Designing a Nanobody Against a Carboxymuconolactone Decarboxylase Family Protein

The target is a carboxymuconolactone decarboxylase family protein from Chengkuizengella sp. 2205SS18-9, and the sequence used may represent one domain of it. Its site is a helical surface that mixes charged, polar and hydrophobic side chains. The binder is a 119-residue nanobody, numbered sequentially along its chain. All structures and outcomes here are computed predictions, untested by experiment.

Target sequence: MLDLSTELSGVFNQFYEKTIEGESLSEKEKVVAILTAATILGDKDTLKNIVISAKQLGFTNEQLGQINGITIAIRGQHLKNQFHVKVENKQANSCCQ

Starting nanobody: QVQLVESGGGLVQAGGSLRLSCTASGRTSRIYVMAWFRQAPGKEREFLATVSRLGLRIYYMDSVKGRFTISRDKGKNTVYLQMDSLKPEDTAVYYCTAREAGEDEYPYWGQGTQVTVSS

Co-folded model of the target and the binder:
Amino acid sequence: MLDLSTELSGVFNQFYEKTIEGESLSEKEKVVAILTAATILGDKDTLKNIVISAKQLGFTNEQLGQINGITIAIRGQHLKNQFHVKVENKQANSCCQ
Amino acid sequence: QVQLVESGGGLVQAGGSLRLSCTASGRTSRIYVMAWFRQAPGKEREFLATVSRLGLRIYYMDSVKGRFTISRDKGKNTVYLQMDSLKPEDTAVYYCTAREAGEDEYPYWGQGTQVTVSS
Repeated sequence: MLDLSTELSGVFNQFYEKTIEGESLSEKEKVVAILTAATILGDKDTLKNIVISAKQLGFTNEQLGQINGITIAIRGQHLKNQFHVKVENKQANSCCQ
Repeated sequence: QVQLVESGGGLVQAGGSLRLSCTASGRTSRIYVMAWFRQAPGKEREFLATVSRLGLRIYYMDSVKGRFTISRDKGKNTVYLQMDSLKPEDTAVYYCTAREAGEDEYPYWGQGTQVTVSS
């Protein structure tokens, strides 16, 4: 619905483009940030497009898998902590969480 | 200043495929969007597709969606237009264009490459 306002849509597009153009991060650092954000959001189109650009920048499949894997691990840890069940009187044979 | 050079145009039969290329030279580090337009004889120039830096935003005109694919290579100085399932109505001069981030207009244009689709 933002597109119904030409002014606000224009301001957002300028912000978006200037942010991605910014030089405080290298192109590879931007790829890592964008890949992580797209994974969290479930934005499949961005994810597909950024993987193509990443390969052109020299990312390997193993590196891309690790970046995605880190995102999944953090989400999984958060979910695990959100629904943690207190366990009493258990023997210590491995670390809990 | 940026110079854009299109290549890959030619004659192709209906149902065929063609791949256009556009290479940017000069002060290319600030190019954010590259795009394709076309102009058929006696018609206004028509937008076809855009691709932004890192491929983050890709847009197609509805009439070519599914048949045409825009892509951009590493270094972001070359853009491609893969054209499949070509029709006689796709006959036109195809133009490459580019702009910097935050601009509303496309200041950089190539000379165009002719695509002719025979029935």

In the starting model, the nanobody's CDR1 and CDR3 loops lie near target Glu17 and Glu21, while CDR2 spans the surface from Tyr16 to Ser53. Each design is made from, and compared with, the parent sequence, meaning the best found so far.

Where arginine 30 is changed to lysine and arginine 57 to leucine, predicted affinity slips. Arg30, in CDR1, forms salt bridges with target Glu21 and Glu23, while Arg57, in CDR2, hydrogen bonds to target Asn13 and rests against Tyr16. Lysine keeps the charge and leucine cannot make that hydrogen bond, but the variant has no reliable pose to show which change matters.

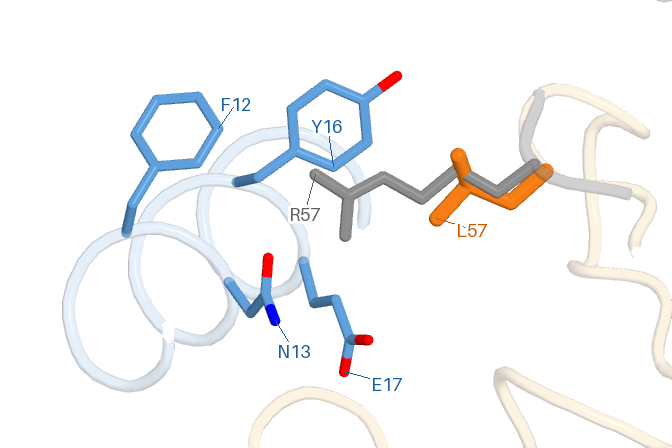
Arginine 57 to leucine near target Asn13 and Tyr16, with the old side chain gray, the new one orange and target residues blue. Only one of the repeated predictions is pictured each time, with dashes for its possible hydrogen bonds; the text counts only contacts that most of the models share.

It would seem that changing tyrosine 32 to valine and arginine 53 to leucine leaves predicted affinity lower. Tyr32, in CDR1, lies against target Glu17 and Ile20, and Arg53, in CDR2, pairs with target Glu27. The new placement is uncertain, though valine may be too short and leucine offers a carboxylate no polar partner.

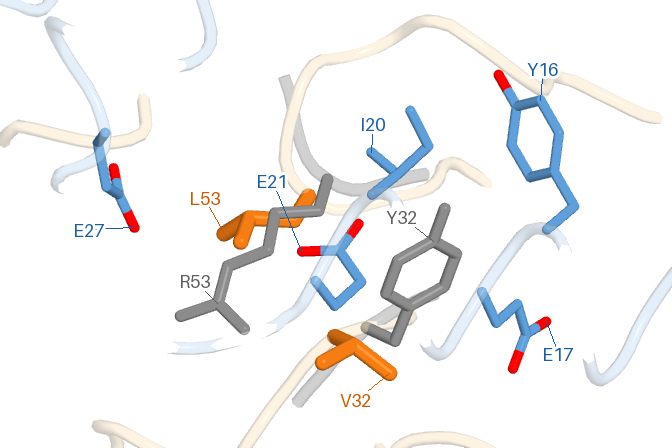
Tyrosine 32 to valine and arginine 53 to leucine, near target Glu17, Ile20 and Glu27.

Once arginine 57 becomes glycine and glycine 102 becomes phenylalanine, the binder is expected to grip more loosely than the parent sequence. Glycine leaves no side chain to meet target Tyr16, and a bulky ring might disturb the backbone hydrogen bond from CDR3 residue 102 to target Glu17. Without a dependable model, both explanations remain conjecture.

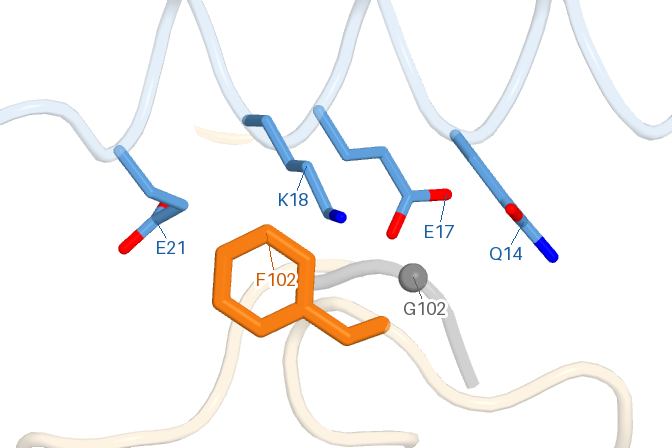
Glycine 102 to phenylalanine near target Glu17, Lys18 and Glu21.

With arginine 53 changed to histidine and isoleucine 58 to proline, modelled affinity falls. Histidine, shorter and mostly neutral, is unlikely to preserve the salt bridge to target Glu27. Ile58 only grazes target Asn49, but proline could distort the CDR2 backbone. The complex is too uncertain to separate these effects.

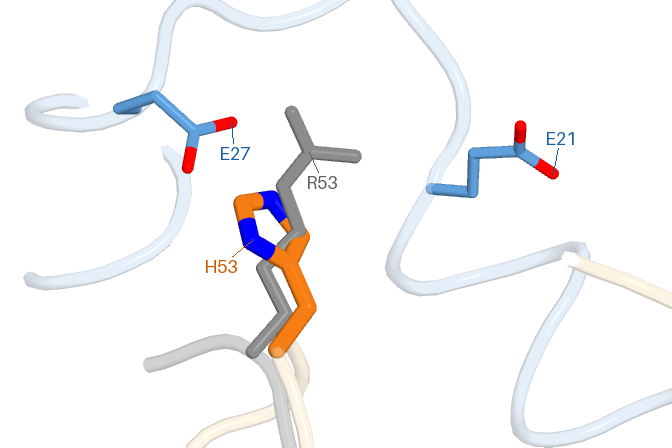
Arginine 53 to histidine, overlaid on the parent's pose near target Glu21 and Glu27.

Changing arginine 30 to serine and leucine 54 to isoleucine appears to leave predicted affinity lower. Serine removes the charge at 30. Leu54, in CDR2, nestles against target Lys30, Ile50 and Ser53, with a backbone hydrogen bond to the last. Isoleucine branches closer to the backbone and may fit less well, although no clear binding arrangement emerges.

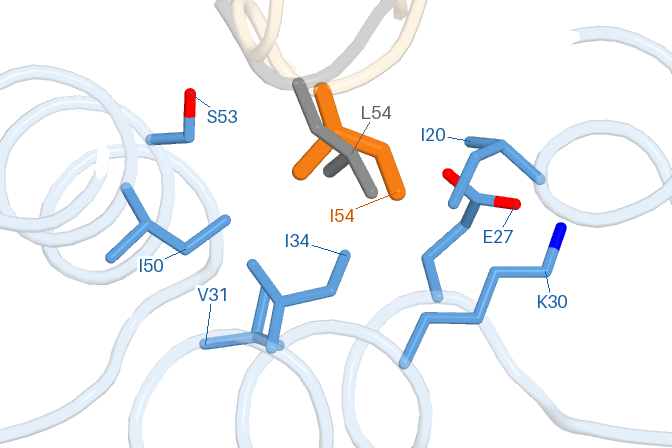
Leucine 54 to isoleucine among target Lys30, Ile50 and Ser53.

Once arginine 30 becomes tyrosine and leucine 54 becomes alanine, the predicted grip is far looser. The binder again gives up the charge facing target Glu21 and Glu23 and cannot be placed with confidence. Alanine would probably leave much of the leucine's space empty, but its share of the loss is unknown.

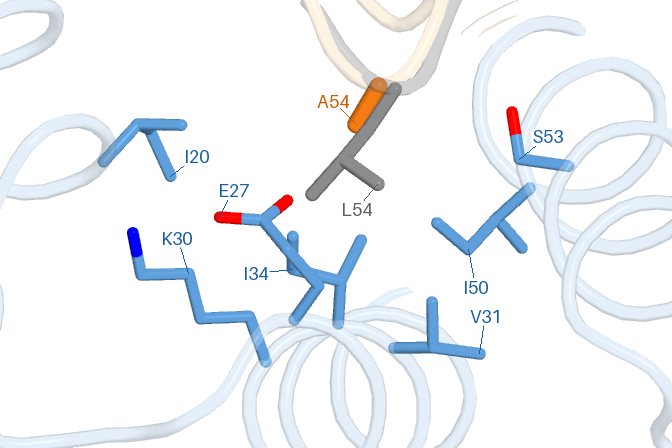
Leucine 54 to alanine among target Lys30, Ile50 and Ser53.

Where arginine 30 is changed to valine and glycine 55 to arginine, predicted affinity climbs. Val30 makes no lasting contact, so the original salt bridges are evidently dispensable here. In CDR2, Arg55 keeps the glycine's backbone hydrogen bond to target Asn49 and adds packing against Asn49 and Ile52. That added surface is a plausible source of the gain, although neither substitution is tried alone. Both enter the parent sequence.

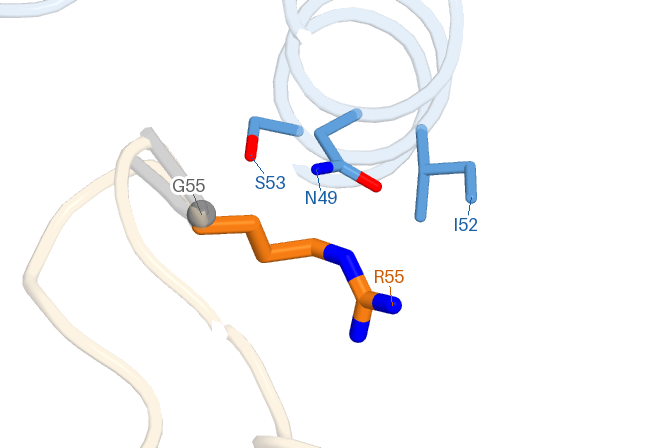
Glycine 55 to arginine beside target Asn49, Ile52 and Ser53.

It would seem that leucine 56 to lysine leaves modelled affinity much lower. In the parent sequence this CDR2 leucine sits against target Ile20 and Ile34. The variant finds no convincing pose, consistent with the cost of burying a charge against hydrophobic side chains.

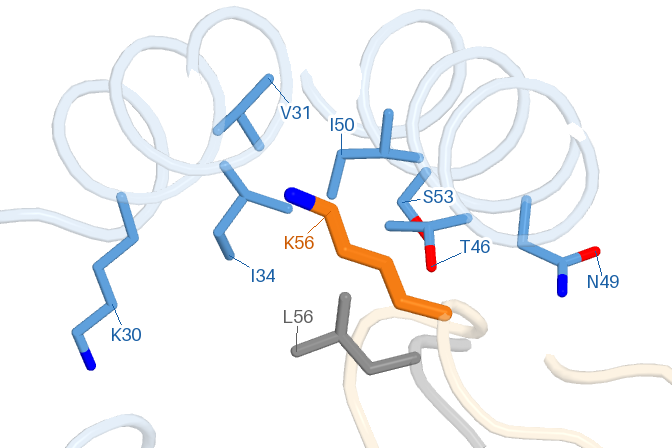
Leucine 56 to lysine, overlaid on the parent's pose near target Lys30, Ile34 and Ile50.

Once leucine 54 becomes arginine, the binder is predicted to hold far more loosely than the parent sequence. A long, positive side chain replaces one that fits against target Lys30 and Ser53. Crowding and repulsion from that lysine are likely causes, though the new geometry is unresolved.

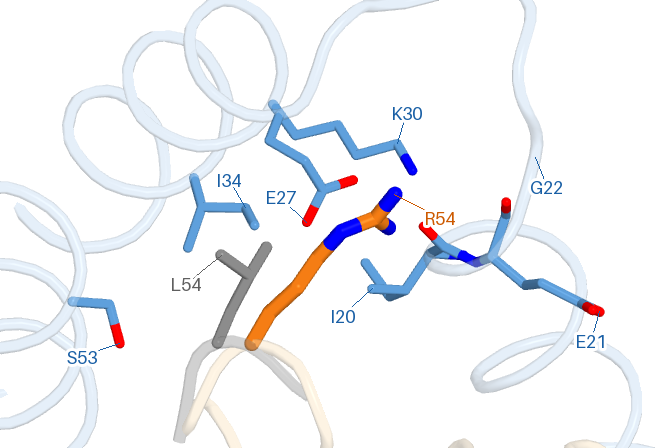
Leucine 54 to arginine, overlaid on the parent's pose near target Glu27, Lys30 and Ser53.

Where arginine 55 is changed to histidine, computed affinity rises. His55 retains the backbone hydrogen bond to target Asn49 and the packing on Asn49 and Ile52, and adds both backbone and side-chain hydrogen bonds to target Ser53. The compact polar ring apparently suits this spot better than a flexible charged chain, and it is carried forward.

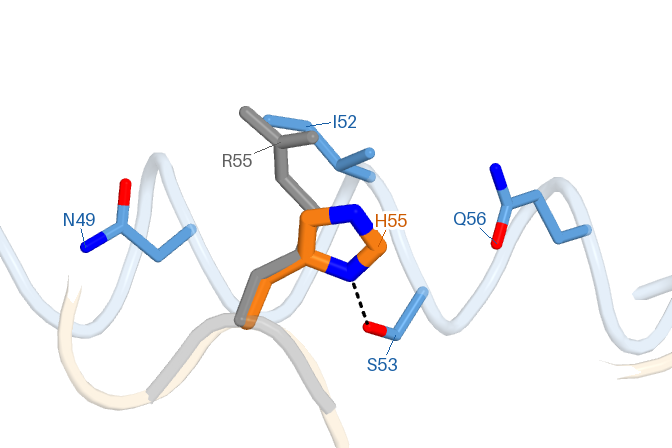
Arginine 55 to histidine beside target Asn49, Ile52 and Ser53.

Changing leucine 54 to phenylalanine and alanine 101 to arginine seems to leave predicted affinity far lower. Phe54 keeps the leucine's contacts and also reaches target Ile20, Glu27, Val31 and Ile34. In CDR3, Ala101 touches target Glu17 and Glu21, whereas Arg101 touches only Glu21 and forms no salt bridge. Binder Arg53 also comes to rest on Glu21. The wider contact may reflect crowding more than a good fit.

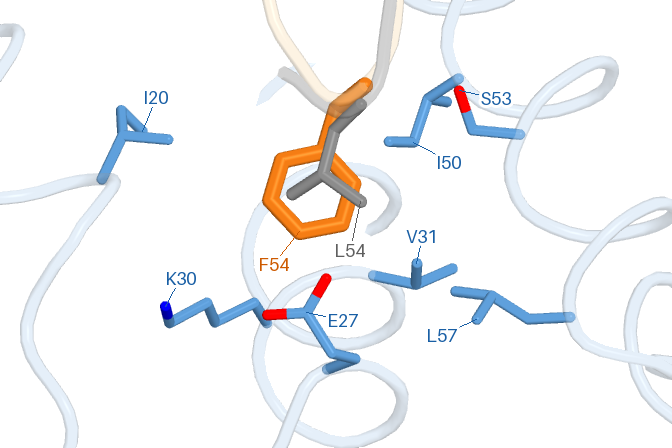
Leucine 54 to phenylalanine among target Ile20, Glu27, Lys30 and Val31.

Once tyrosine 32 becomes lysine and isoleucine 58 becomes histidine, the expected grip is much weaker, and the binder's position becomes uncertain. Tyr32 now covers target Glu17, Ile20 and Glu21, while Ile58 only brushes target Asn49. Losing the ring seems the likelier cause, even with a positive replacement near glutamates, but the pair cannot establish this.

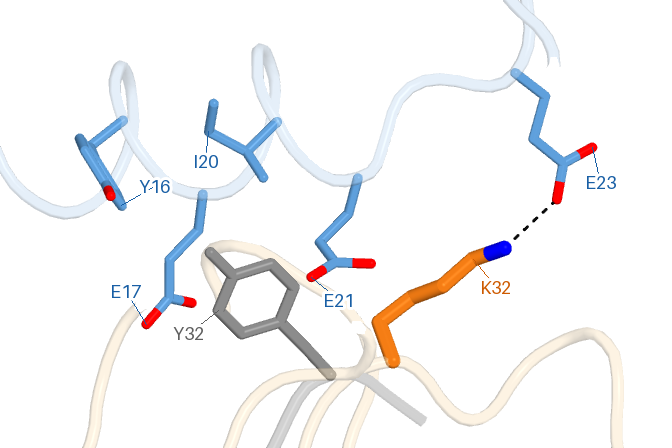
Tyrosine 32 to lysine near target Glu17, Ile20 and Glu21.

Where arginine 53 is changed to tyrosine and arginine 57 to lysine, predicted affinity climbs. Arg53 pairs with target Glu27 but also lies close to the like charge of target Lys30. Tyr53 hydrogen bonds to both and packs against Ile20, Glu21 and Glu27. It plausibly relieves repulsion while offering a combination of reach and polarity that leucine and histidine lack. Lys57 settles on target Tyr16, which Arg57 by now scarcely meets, and binder Ile58 and Lys74 gain packing on target Asn49 and Gln56, respectively. The substitutions share the credit and join the parent sequence.

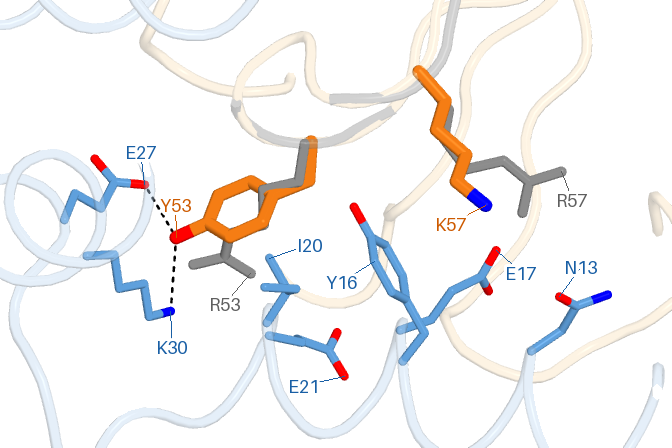
Arginine 53 to tyrosine and arginine 57 to lysine, near target Tyr16, Ile20, Glu27 and Lys30.

It would seem that changing glutamate 103 to glycine and aspartate 104 to glutamate leaves modelled affinity about where it was. Both lie at the margin of the interface in CDR3: before and after, residue 103 just skims target Glu17 and residue 104 has no stable partner. Binder His55 loses its backbone hydrogen bond to target Ser53 at no evident cost. The parent sequence is retained.

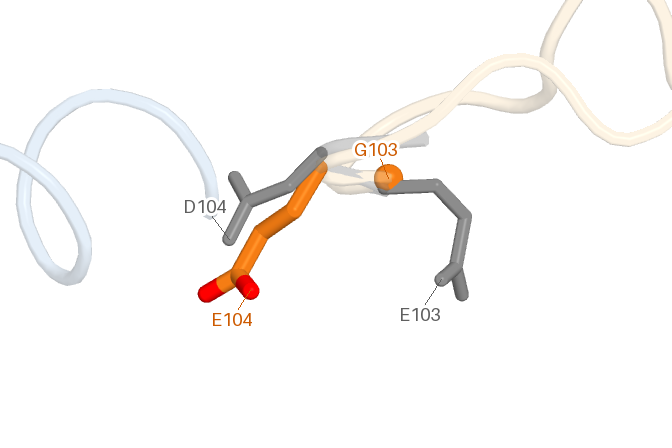
Glutamate 103 to glycine and aspartate 104 to glutamate, with no target residue near enough to draw.

Once leucine 54 alone becomes phenylalanine, the binder is predicted to grip more loosely than the parent sequence. The ring adds contacts with target Glu27, Val31, Ile34 and Ile50, but binder His55 loses its backbone bond to Ser53 and Ile58 its packing on Asn49. The larger residue may be displacing the rest of CDR2. The steeper fall in the earlier phenylalanine design hints that Arg101 also carried a cost, although the parents differ.

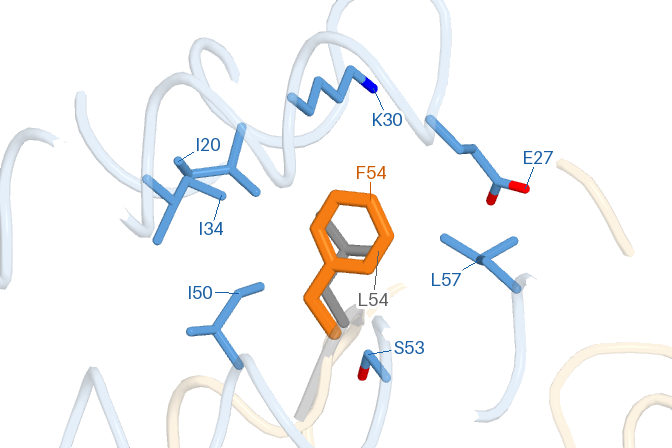
Leucine 54 to phenylalanine among target Glu27, Lys30, Ile34 and Ile50.

Where tyrosine 32 is changed to threonine, predicted affinity drops sharply. Thr32 makes a hydrogen bond to target Glu21 but gives up the packing across Glu17, Ile20 and Glu21. Broad aromatic coverage seems to be worth more than this polar link, in keeping with the valine and lysine designs.

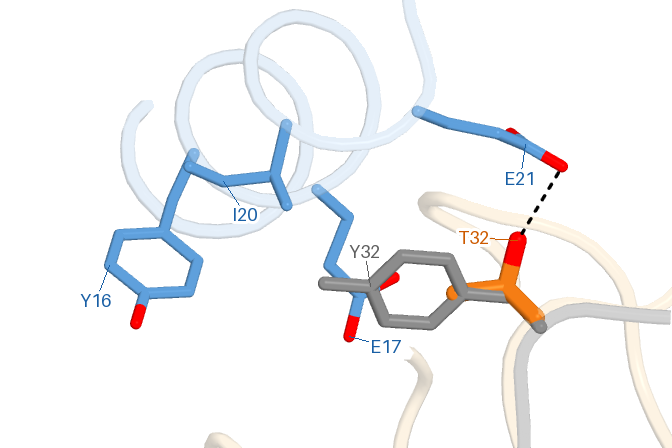
Tyrosine 32 to threonine near target Glu17, Ile20 and Glu21.

The best design overall carries Val30, Tyr53, His55 and Lys57. Its interface is confidently modelled, and it is predicted to bind far better than the starting nanobody.

Final sequence: QVQLVESGGGLVQAGGSLRLSCTASGRTSVIYVMAWFRQAPGKEREFLATVSYLHLKIYYMDSVKGRFTISRDKGKNTVYLQMDSLKPEDTAVYYCTAREAGEDEYPYWGQGTQVTVSS

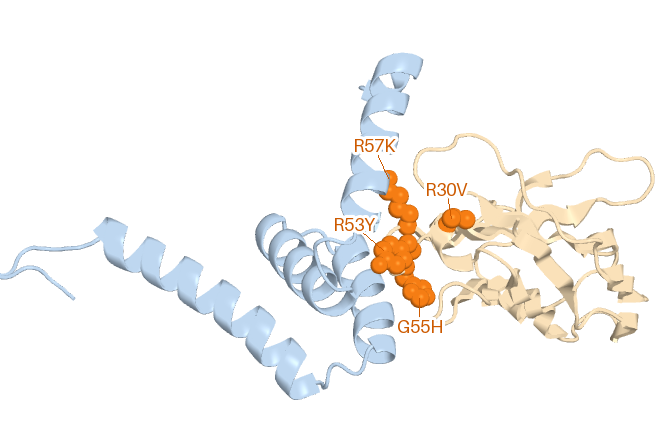
The final complex, with the target pale blue, the binder pale orange and the side chains that differ from the start as orange spheres.

The predictions favor an interface centered on CDR2 and supported by Tyr32 of CDR1, whose ring covers target Glu17, Ile20 and Glu21. They favor leucine at binder position 54, against target Lys30 and Ser53, and at 56, against Ile20 and Ile34. Position 55 suits a histidine that both packs and hydrogen bonds around target Asn49, Ile52 and Ser53. Tyrosine at 53, bridging target Glu27 and Lys30, is favored together with lysine at 57 on target Tyr16. The binder also keeps Arg99, Ala101 and Gly102 around target Glu17, and framework Arg72 and Lys74 at target Gln56, though none of these is varied alone.

The models argue against positive charge at 54 or 56, extra bulk at 54, and loss of the ring at 32. Binder position 30 can do without its salt bridges, and the changes tried at 103 and 104 offer little. On this surface, side chains of well-matched size and polarity are predicted to serve better than simply adding charges or contacts.